Designing a minibinder for a pyridoxamine 5'-phosphate oxidase domain

How does a small helical protein hold on to a surface where greasy side chains sit beside charges and exposed backbone? It has to cover the nonpolar parts without stranding the polar groups, which need new partners once water leaves. That is the problem posed by our target, the pyridoxamine 5'-phosphate oxidase N-terminal domain-containing protein of Solitalea canadensis.

Here is the target: MPLSTFTSMEPINESLAAFIAEQTVLTIATTVNDEPHCTPVYFAFDPNNNWLIFKSSSDTKHVEEMSVNPFVAGSILPDHSTVGTTIGVQFKGKVHVCNETHAAAKDIFYKKYPFAIAITGNIWVIQVTFFKFTNNKLGFGKKIVWSRTK

And here is the starting binder, 87 residues long: DDDDDDDLEEDLEYLEKLDDEEVRKFIFKSLLSVLKVVKNHPDLRKAVIKILKEFLNLKDDDKESFIKILKKLRKLVKKYLKDIFNF

In silico complex, binder last:
């Protein structure tokens, strides 16, 4: 299957979920007035809700932009890249500061990064609406797609 | 002396939902994680070890005592390491 699509609340593909769970850094793209800004952040993943969870301080440009425009995009590459093997994820989503509707998010994040409780900032949740996973080990040109539907 | 109280208040809310033993374990893990982060900074490492010793010598095994330790750790991190988790 060169391409797959999932409806809202269907399980994410297992190899896509495993790849995301193994990584520590994503690049988030924010934009205000058609001017994009890219920021790497450490993240944790909730595969049951397809949330990407990160902590950032309020005095950063990406937080300023997310507070005005919550629509974001980004990418996840392997922590350790090997030349000649293309693997990675592109995503789109809507970002929210963590609140009571994100009950699992802080627990997931702090289990992955215990020292982060000592760091100033707020927990943010990206409610992912689209993943595109490229993994040339699955066959050259094959991609796995997941989309959240209403 | 308490500039980032709003950010701390949200993390305190998370910790207050945990029982005393869960908070104790979490603060201990956090201290050990910071020691690893500062392994190449001898003076910072000594400061974190001092806080860890205070934690291990606490007479009261309750959340209030553990949160006091966390507040000391946050002040140290803010002063010397505030950008370590941000790009």
């Amino acid at each position: 299957m060169p391409l797959s699509t999932f409806t809202s609340m269907e399980p994410i593909n297992e190899s896509l979920a495993a790849f995301i769970a193994e990584q520590t850094v994503l690049t988030i793209a924010t934009t205000v007035n058609d001017e994009p800004h890219c920021t790497p952040v450490y993240f944790a993943f909730d595969p049951n809700n397809n949330w990407l969870i990160f902590k950032s301080s309020s005095d950063t440009k990406h937080v300023e932009e997310m507070s005005v425009n919550p629509f974001v995009a980004g990418s996840i590459l392997p922590d350790h890249s090997t030349v000649g093997t293309t693997i990675g994820v592109q995503f789109k989503g809507k970002v929210h500061v963590c609140n009571e509707t994100h009950a699992a998010a802080k627990d997931i994040f702090y289990k992955k990064y215990p020292f982060a409780i000592a760091i100033t900032g707020n927990i943010w949740v990206i409610q992912v609406t689209f993943f595109k996973f490229t993994n040339n080990k699955l066959g050259f040109g094959k991609k796995i797609v997941w989309s959240r539907t209403k | 002396d308490d500039d980032d109280d709003d950010d701390l208040e949200e993390d305190l809310e998370y910790l207050e939902k945990l029982d005393d033993e869960e908070v104790r374990k979490f603060i201990f893990k956090s201290l050990l994680s910071v020691l690893k982060v500062v392994k190449n900074h001898p003076d910072l490492r000594k400061a974190v070890i001092k806080i860890l010793k205070e934690f291990l010598n606490l007479k009261d095994d309750d959340k209030e005592s553990f949160i006091k330790i966390l507040k000391k750790l946050r002040k140290l991190v803010k002063k010397y390491l505030k950008d370590i988790f941000n790009f």

Every structure and every shift in binding that follows is computed from a modelled complex rather than measured. Changes are always made in the binder, and each mutant is compared with the working design, the best one so far.

1. We change D to F at position 11 and K to V at position 29. In the binder's first helix, D11 forms a salt bridge with target K55, hydrogen-bonds to Y110 and touches I117; K29, in the second helix, grazes target P114. The calculation strongly disfavors this mutant. It finds no reliable pose, plausibly because a phenyl ring cannot replace the carboxylate's polar bonds, though either change could contribute.

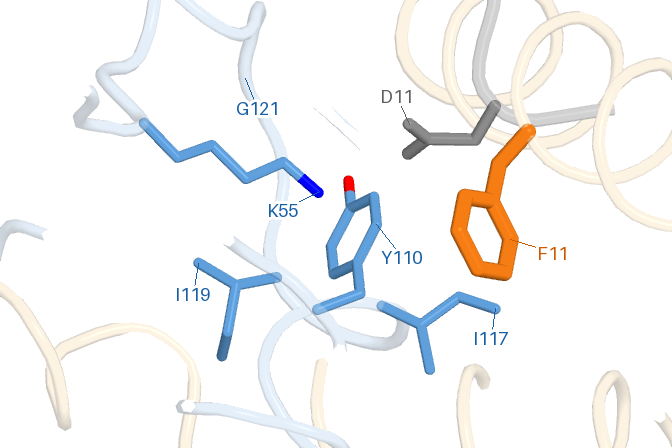
D to F at position 11 near target K55, Y110 and I117, with the old side chain gray, the new one orange and target residues blue. Each close-up shows one of several predicted models, with close polar atoms joined by dashes; the discussion ignores those that don't recur across predictions.

2. Next come D to E at position 7 and S to A at position 30. Binder D7 rests against target T120, while S30 hydrogen-bonds to the backbone of P114. The mutant is predicted to bind more tightly and becomes the working design. E7 now hydrogen-bonds to target S58 and the backbones of S58 and G121, while A30 only brushes P114, F115 and I117. Glutamate's extra methylene probably supplies the reach, although the two changes share the credit.

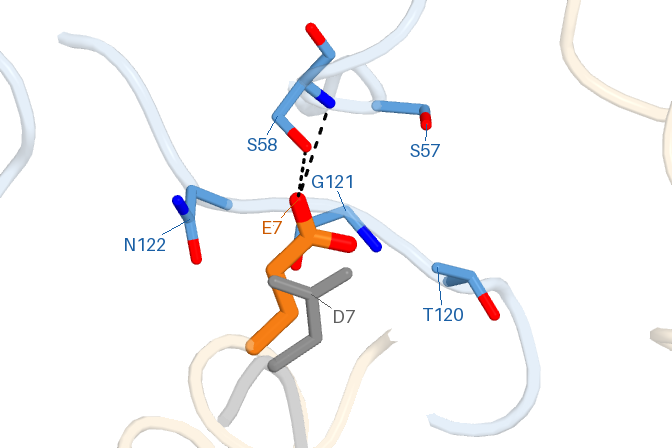
D to E at position 7, with target S58, T120, G121 and N122.

3. We try V to I at position 34, which lies against target F115, and K to R at position 78, which has no lasting contact. Predicted binding is essentially unchanged, so neither is kept. I34 meets the same ring and R78 finds no partner, as suits two conservative changes.

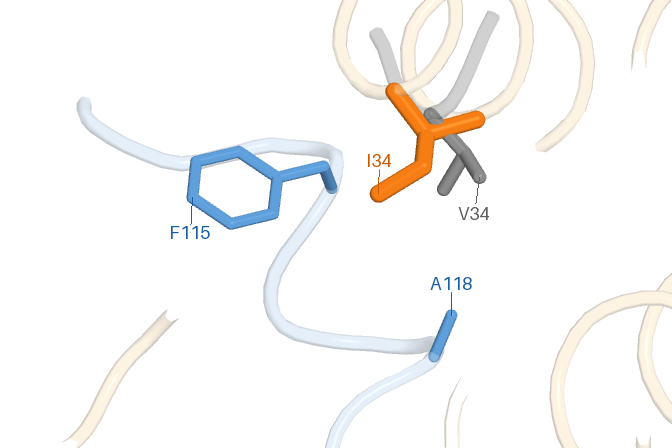
V to I at position 34, with target F115 and A118.

4. This mutant has K to L at position 29, S to N at position 33 and R to V at position 74. Binder K29 and S33 touch target P114 and F115, respectively. R74, in the fourth helix, touches A118 and hydrogen-bonds to the backbone of I117, close to the like charge of K55. The set is predicted to diminish binding sharply and is dropped. L29 and N33 keep their neighbors, while V74 retains only A118. The lost hydrogen bond is a suspect, but nothing isolates it.

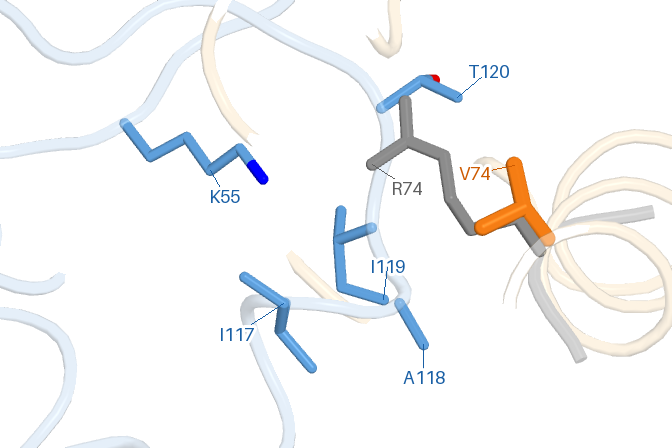
R to V at position 74, with target K55, I117 and A118.

5. Now take D to K at position 11 and Y to R at position 14. D11 pairs with target K55 and Y110; Y14 lies against target K106, D107 and Y110 and hydrogen-bonds to D107. This mutant is predicted to bind far worse. No convincing pose emerges, perhaps because two positive side chains now face a region that already holds two lysines.

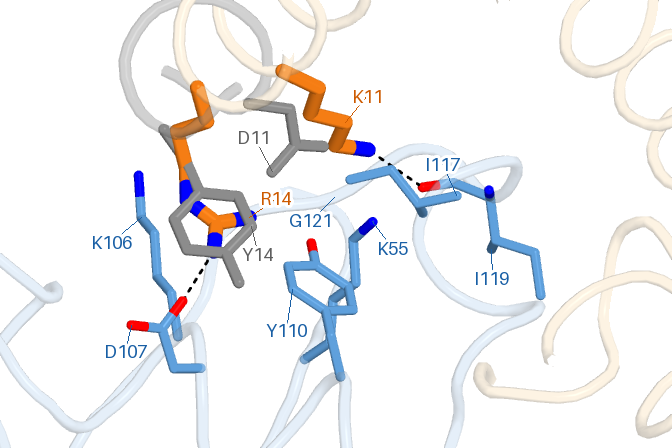
D to K at position 11 and Y to R at position 14, with target K55, K106, D107 and Y110.

6. We change E to N at position 10 and F to V at position 26. E10 has a backbone hydrogen bond with target K106, and F26 covers target Y110, P114 and I117. The calculation sees little difference, and the working design stands. N10 keeps that bond and adds one to N122, while V26 touches only I117. Either the ring is dispensable or gain and loss cancel.

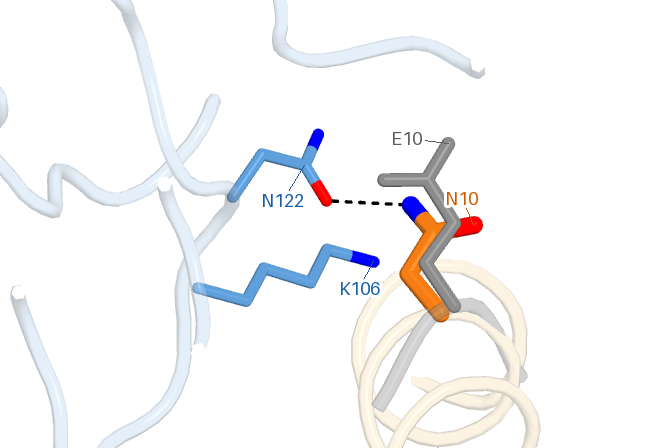
E to N at position 10, with target K106 and N122.

7. Here the first helix receives D to Y at position 4, E to Q at position 7 and D to I at position 11. D4 hydrogen-bonds to target T120, E7 to S58 and G121, and D11 pairs with K55 and Y110. The mutant is predicted to bind more weakly and is set aside. Y4 has no stable contact, Q7 bonds to the backbones of G121 and N122 but loses S58, and I11 merely touches Y110 and I117. Giving up these acids and several of their polar bonds is the likely cost.

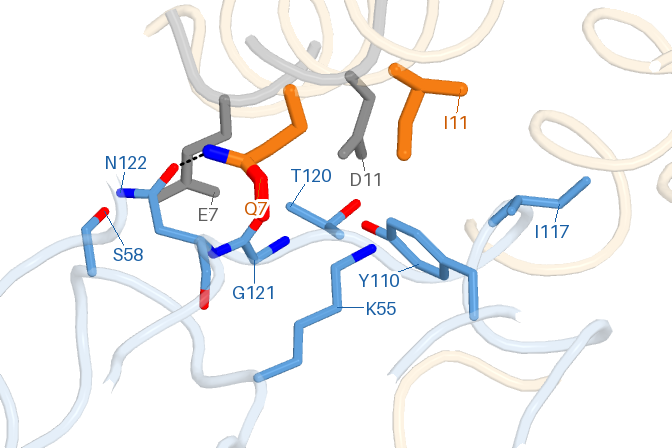
E to Q at position 7 and D to I at position 11, with target K55, S58, Y110 and G121.

8. Consider Y to T at position 14, L to F at position 70 and I to K at position 84. Y14 sits on target K106, D107 and Y110, L70 on I117, and I84, in the binder's tail, on F115 and I119. The calculation heavily disfavors the combination. It cannot place the binder reliably; a lost ring, a crowded contact or a charge on a greasy patch could each be responsible.

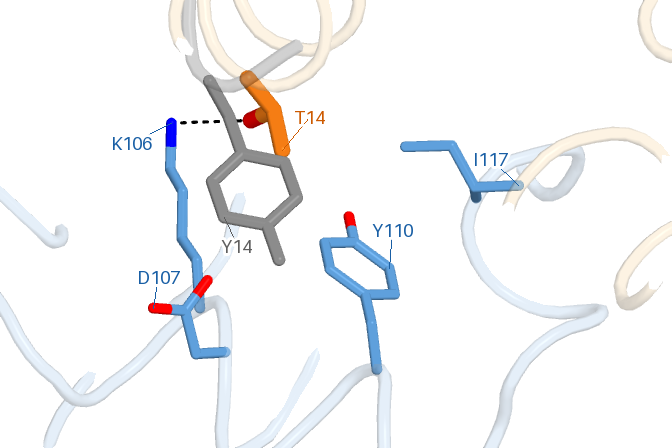
Y to T at position 14, with target K106, D107 and Y110.

9. We make E to D at position 64, which has no steady partner, and F to Q at position 87, the last residue, which touches target V25, P40 and Y42. The mutant is favored by the calculation, and we carry both changes forward. Neither new residue holds a contact, but binder S33 gains P114 and a hydrogen bond to the backbone of F115, L81 reaches I119, and F85 leaves Y113. The binder may be settling differently; the contacts offer no clear explanation.

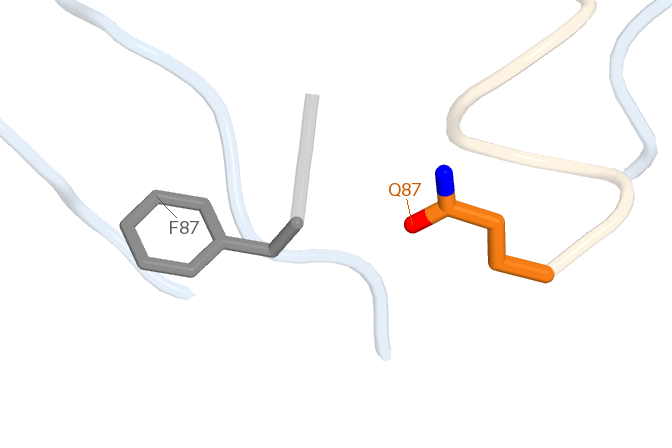
F to Q at position 87, with the old binder laid onto the new pose and no target residue close enough to draw.

10. Along the second helix, we change A to D at position 30, S to Y at position 33 and V to R at position 37. A30 skims target P114, F115 and I117, S33 meets P114 and bonds to the backbone of F115, and V37 touches that residue too. The mutant is predicted to bind much more weakly. There is no trustworthy pose, and two charges plus a bulky ring may be too much for this nonpolar ridge.

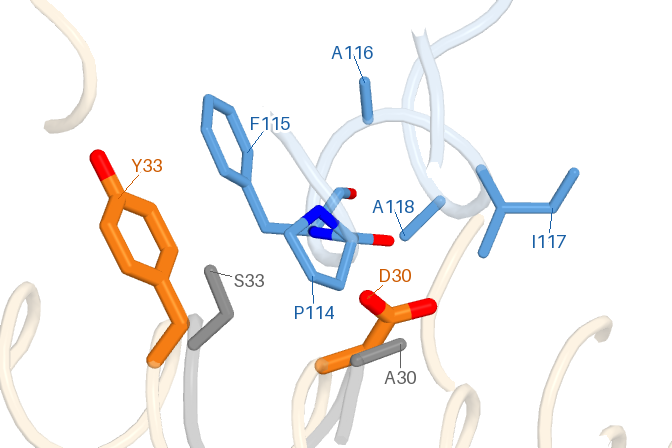
A to D at position 30 and S to Y at position 33, with target P114, F115 and I117.

11. Next are F to Y at position 26, which contacts target Y110 and I117, and S to F at position 33, which contacts P114 and F115. Predicted binding holds about level, and we keep neither. Y26 meets Y110 and P114, and F33 meets F115 without serine's hydrogen bond. Binder V34 and V37 lose F115 while L15 gains I117, so contacts seem to be traded. Evidently a ring can fit at position 33.

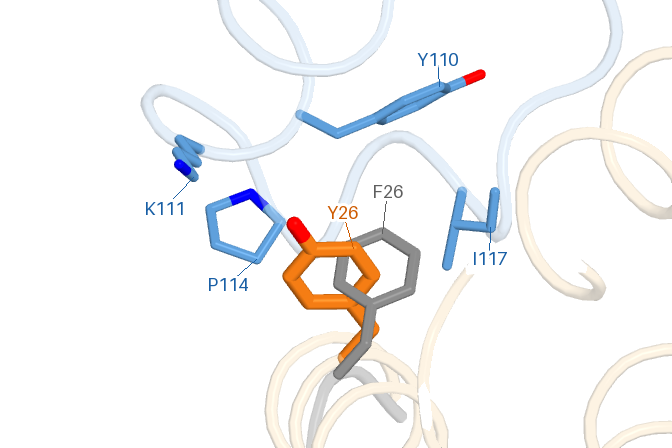
F to Y at position 26, with target Y110, P114 and I117.

12. We change D to S at position 1, E to K at position 13 and K to L at position 29. Only K29 has a steady target partner, P114. Together they are predicted to boost binding, and all enter the working design. L29 stays on P114, while S1 and K13 remain free. Leucine may suit proline's nonpolar ring, or the first helix may benefit from less negative charge; the contacts cannot decide.

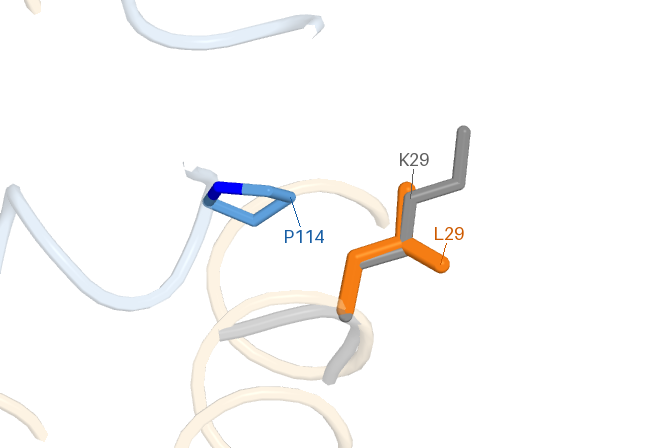
K to L at position 29, with target P114.

13. This mutant carries F to L at position 26, V to I at position 34 and N to L at position 86. F26 touches target Y110, P114 and I117, V34 touches F115, and N86 lightly brushes S56, S57, T60 and H62. It is predicted to bind better and becomes the working design. L26 keeps P114 and I117, I34 keeps F115, and binder S33 loses its backbone bond. L86 lands on target V25, P40 and Y42, the patch F87 once covered. Burying that patch again is a plausible source of the gain, though it is not tested alone.

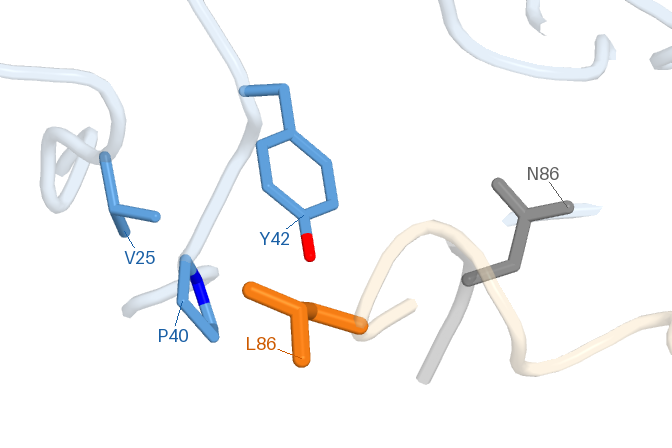
N to L at position 86, with target V25, P40 and Y42 and the old binder laid onto the new pose.

14. We try L to E at position 8, which has no regular partner, and S to N at position 33, against target F115. The calculation is indifferent, so we keep the working design. E8 stays free, and N33 adds a hydrogen bond to the backbone of F115, perhaps only replacing one made by water.

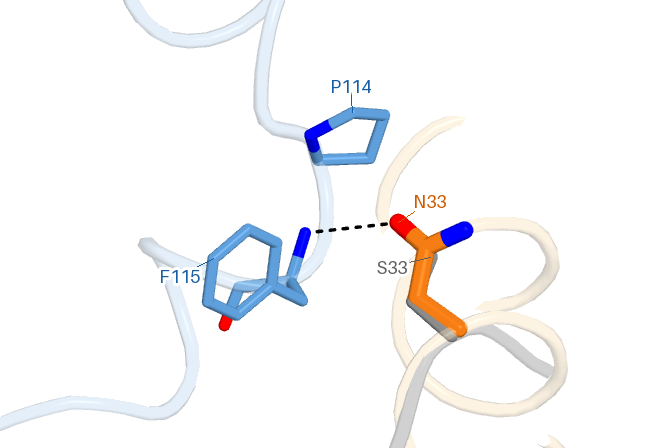
S to N at position 33, with target P114 and F115.

15. Now come R to K at position 24, V to A at position 37 and R to V at position 74. Of these, only R74 engages the target, touching A118 and bonding to the backbone of I117 near K55. Predicted binding stays much the same, and nothing is adopted. V74 keeps only A118, and binder I34 and I84 lose F115. Relief of charge repulsion may offset the lost bond. Each change in mutant 4 has now been tolerated elsewhere, so that loss probably reflects the combination or the earlier background.

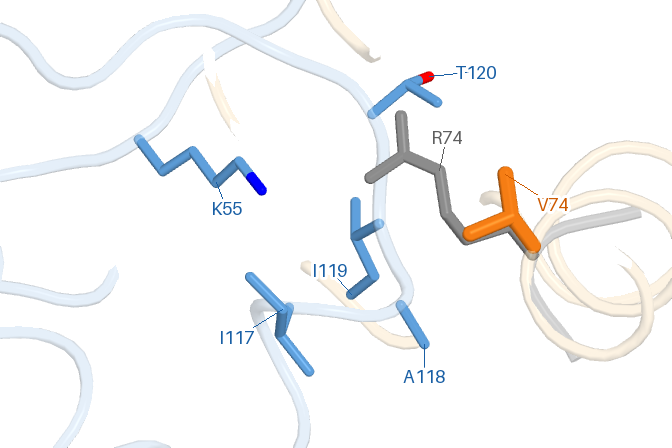
R to V at position 74, with target K55, I117 and A118.

16. We change L to K at position 15 and L to S at position 70. Both leucines lean on target I117, and L70 also on A118. The pair is strongly disfavored by the calculation. No dependable pose remains; polar side chains probably make poor cover for I117 and may also loosen the binder's fold.

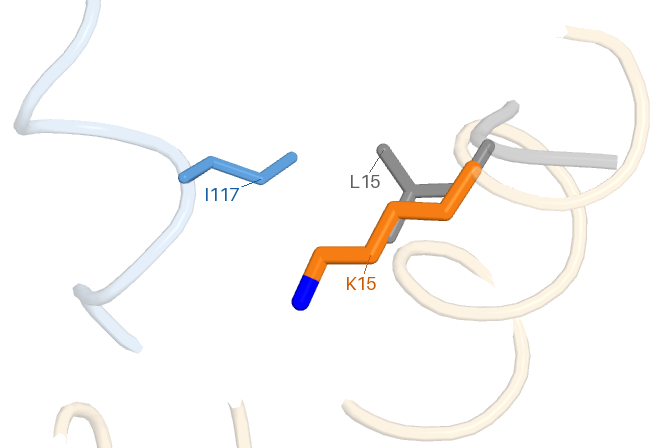
L to K at position 15, with target I117.

17. Take K to R at position 46, in the third helix, and K to E at position 68, in the fourth, neither in steady contact with the target. Predicted binding is about the same, and both are left behind. The new residues also find no partner, which probably explains why even a charge reversal passes unnoticed.

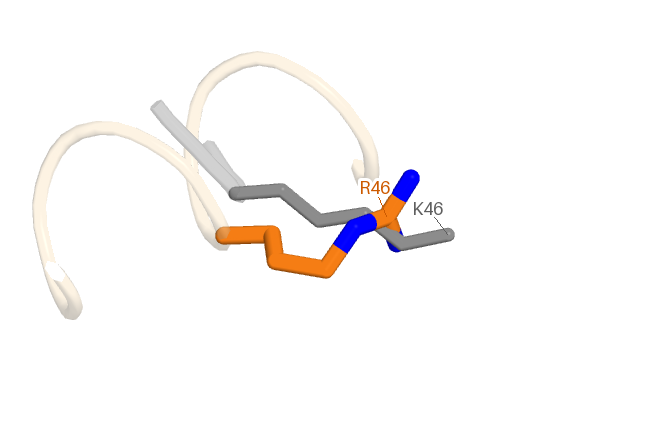
K to R at position 46, with no target residue close enough to draw.

18. We change L to Y at position 15, beside target I117, and L to A at position 70, beside I117 and A118. The mutant is predicted to bind far worse and is dropped. Y15 still touches I117, but A70 loses contact, and the hydrogen bonds from binder D11 to Y110 and from R74 to I117 disappear. The leucines' shapes seem to support the neighboring polar bonds, though we cannot separate their roles.

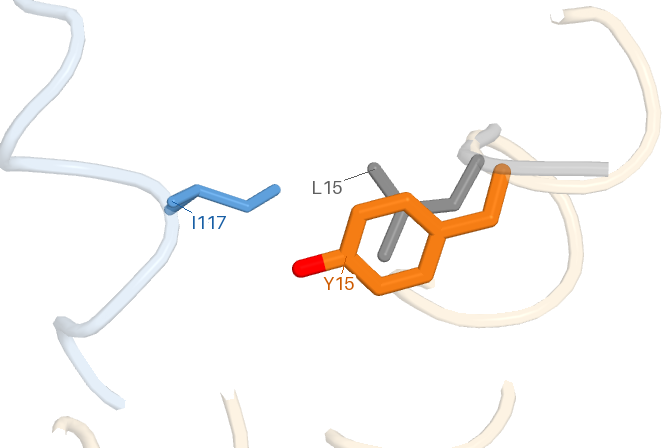
L to Y at position 15, with target I117.

The best design overall is mutant 13, which also inherits the changes of mutants 2, 9 and 12. It is predicted to bind far more tightly than the start, with a confidently modelled interface. In this complex, binder Q87 has found partners, hydrogen-bonding to target S56 and the backbone of K55.

Its sequence is: SDDDDDELEEDLKYLEKLDDEEVRKLIFLALLSILKVVKNHPDLRKAVIKILKEFLNLKDDDKDSFIKILKKLRKLVKKYLKDIFLQ

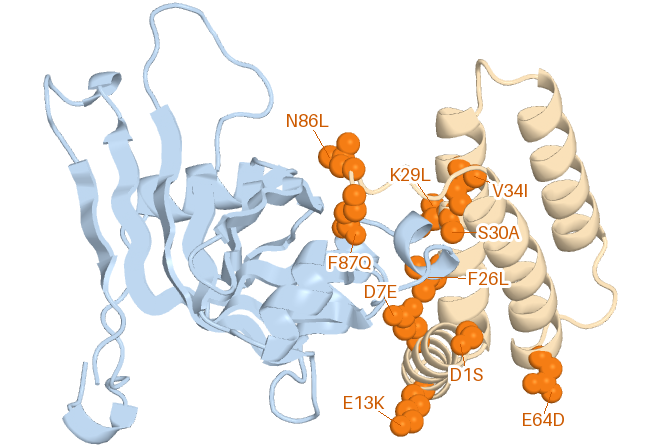
The whole final complex, with the target pale blue, the binder pale orange and side chains that differ from the start as orange spheres.

So what does this target want? The predictions favor nonpolar cover for its ridge from P114 to I119: binder leucines at 15 and 70 around I117, leucine at 29 on P114, a small residue at 30, and I84 and F85 near F115 and I119. They also favor L86 on the target's V25, P40 and Y42. Along the binder's first helix they favor specific polar partners: E7 for target S58 and G121, D11 for K55 and Y110, and Y14 for D107.

Binder positions 26 and 33 accept varied side chains, and R74 is replaceable in at least one setting. The calculations argue against losing the acid at 11 or the tyrosine at 14, placing charges against the nonpolar ridge, and replacing the leucines at 15 and 70. Since every change is tried in company, these predicted preferences are firmer for groups of positions than for any single one.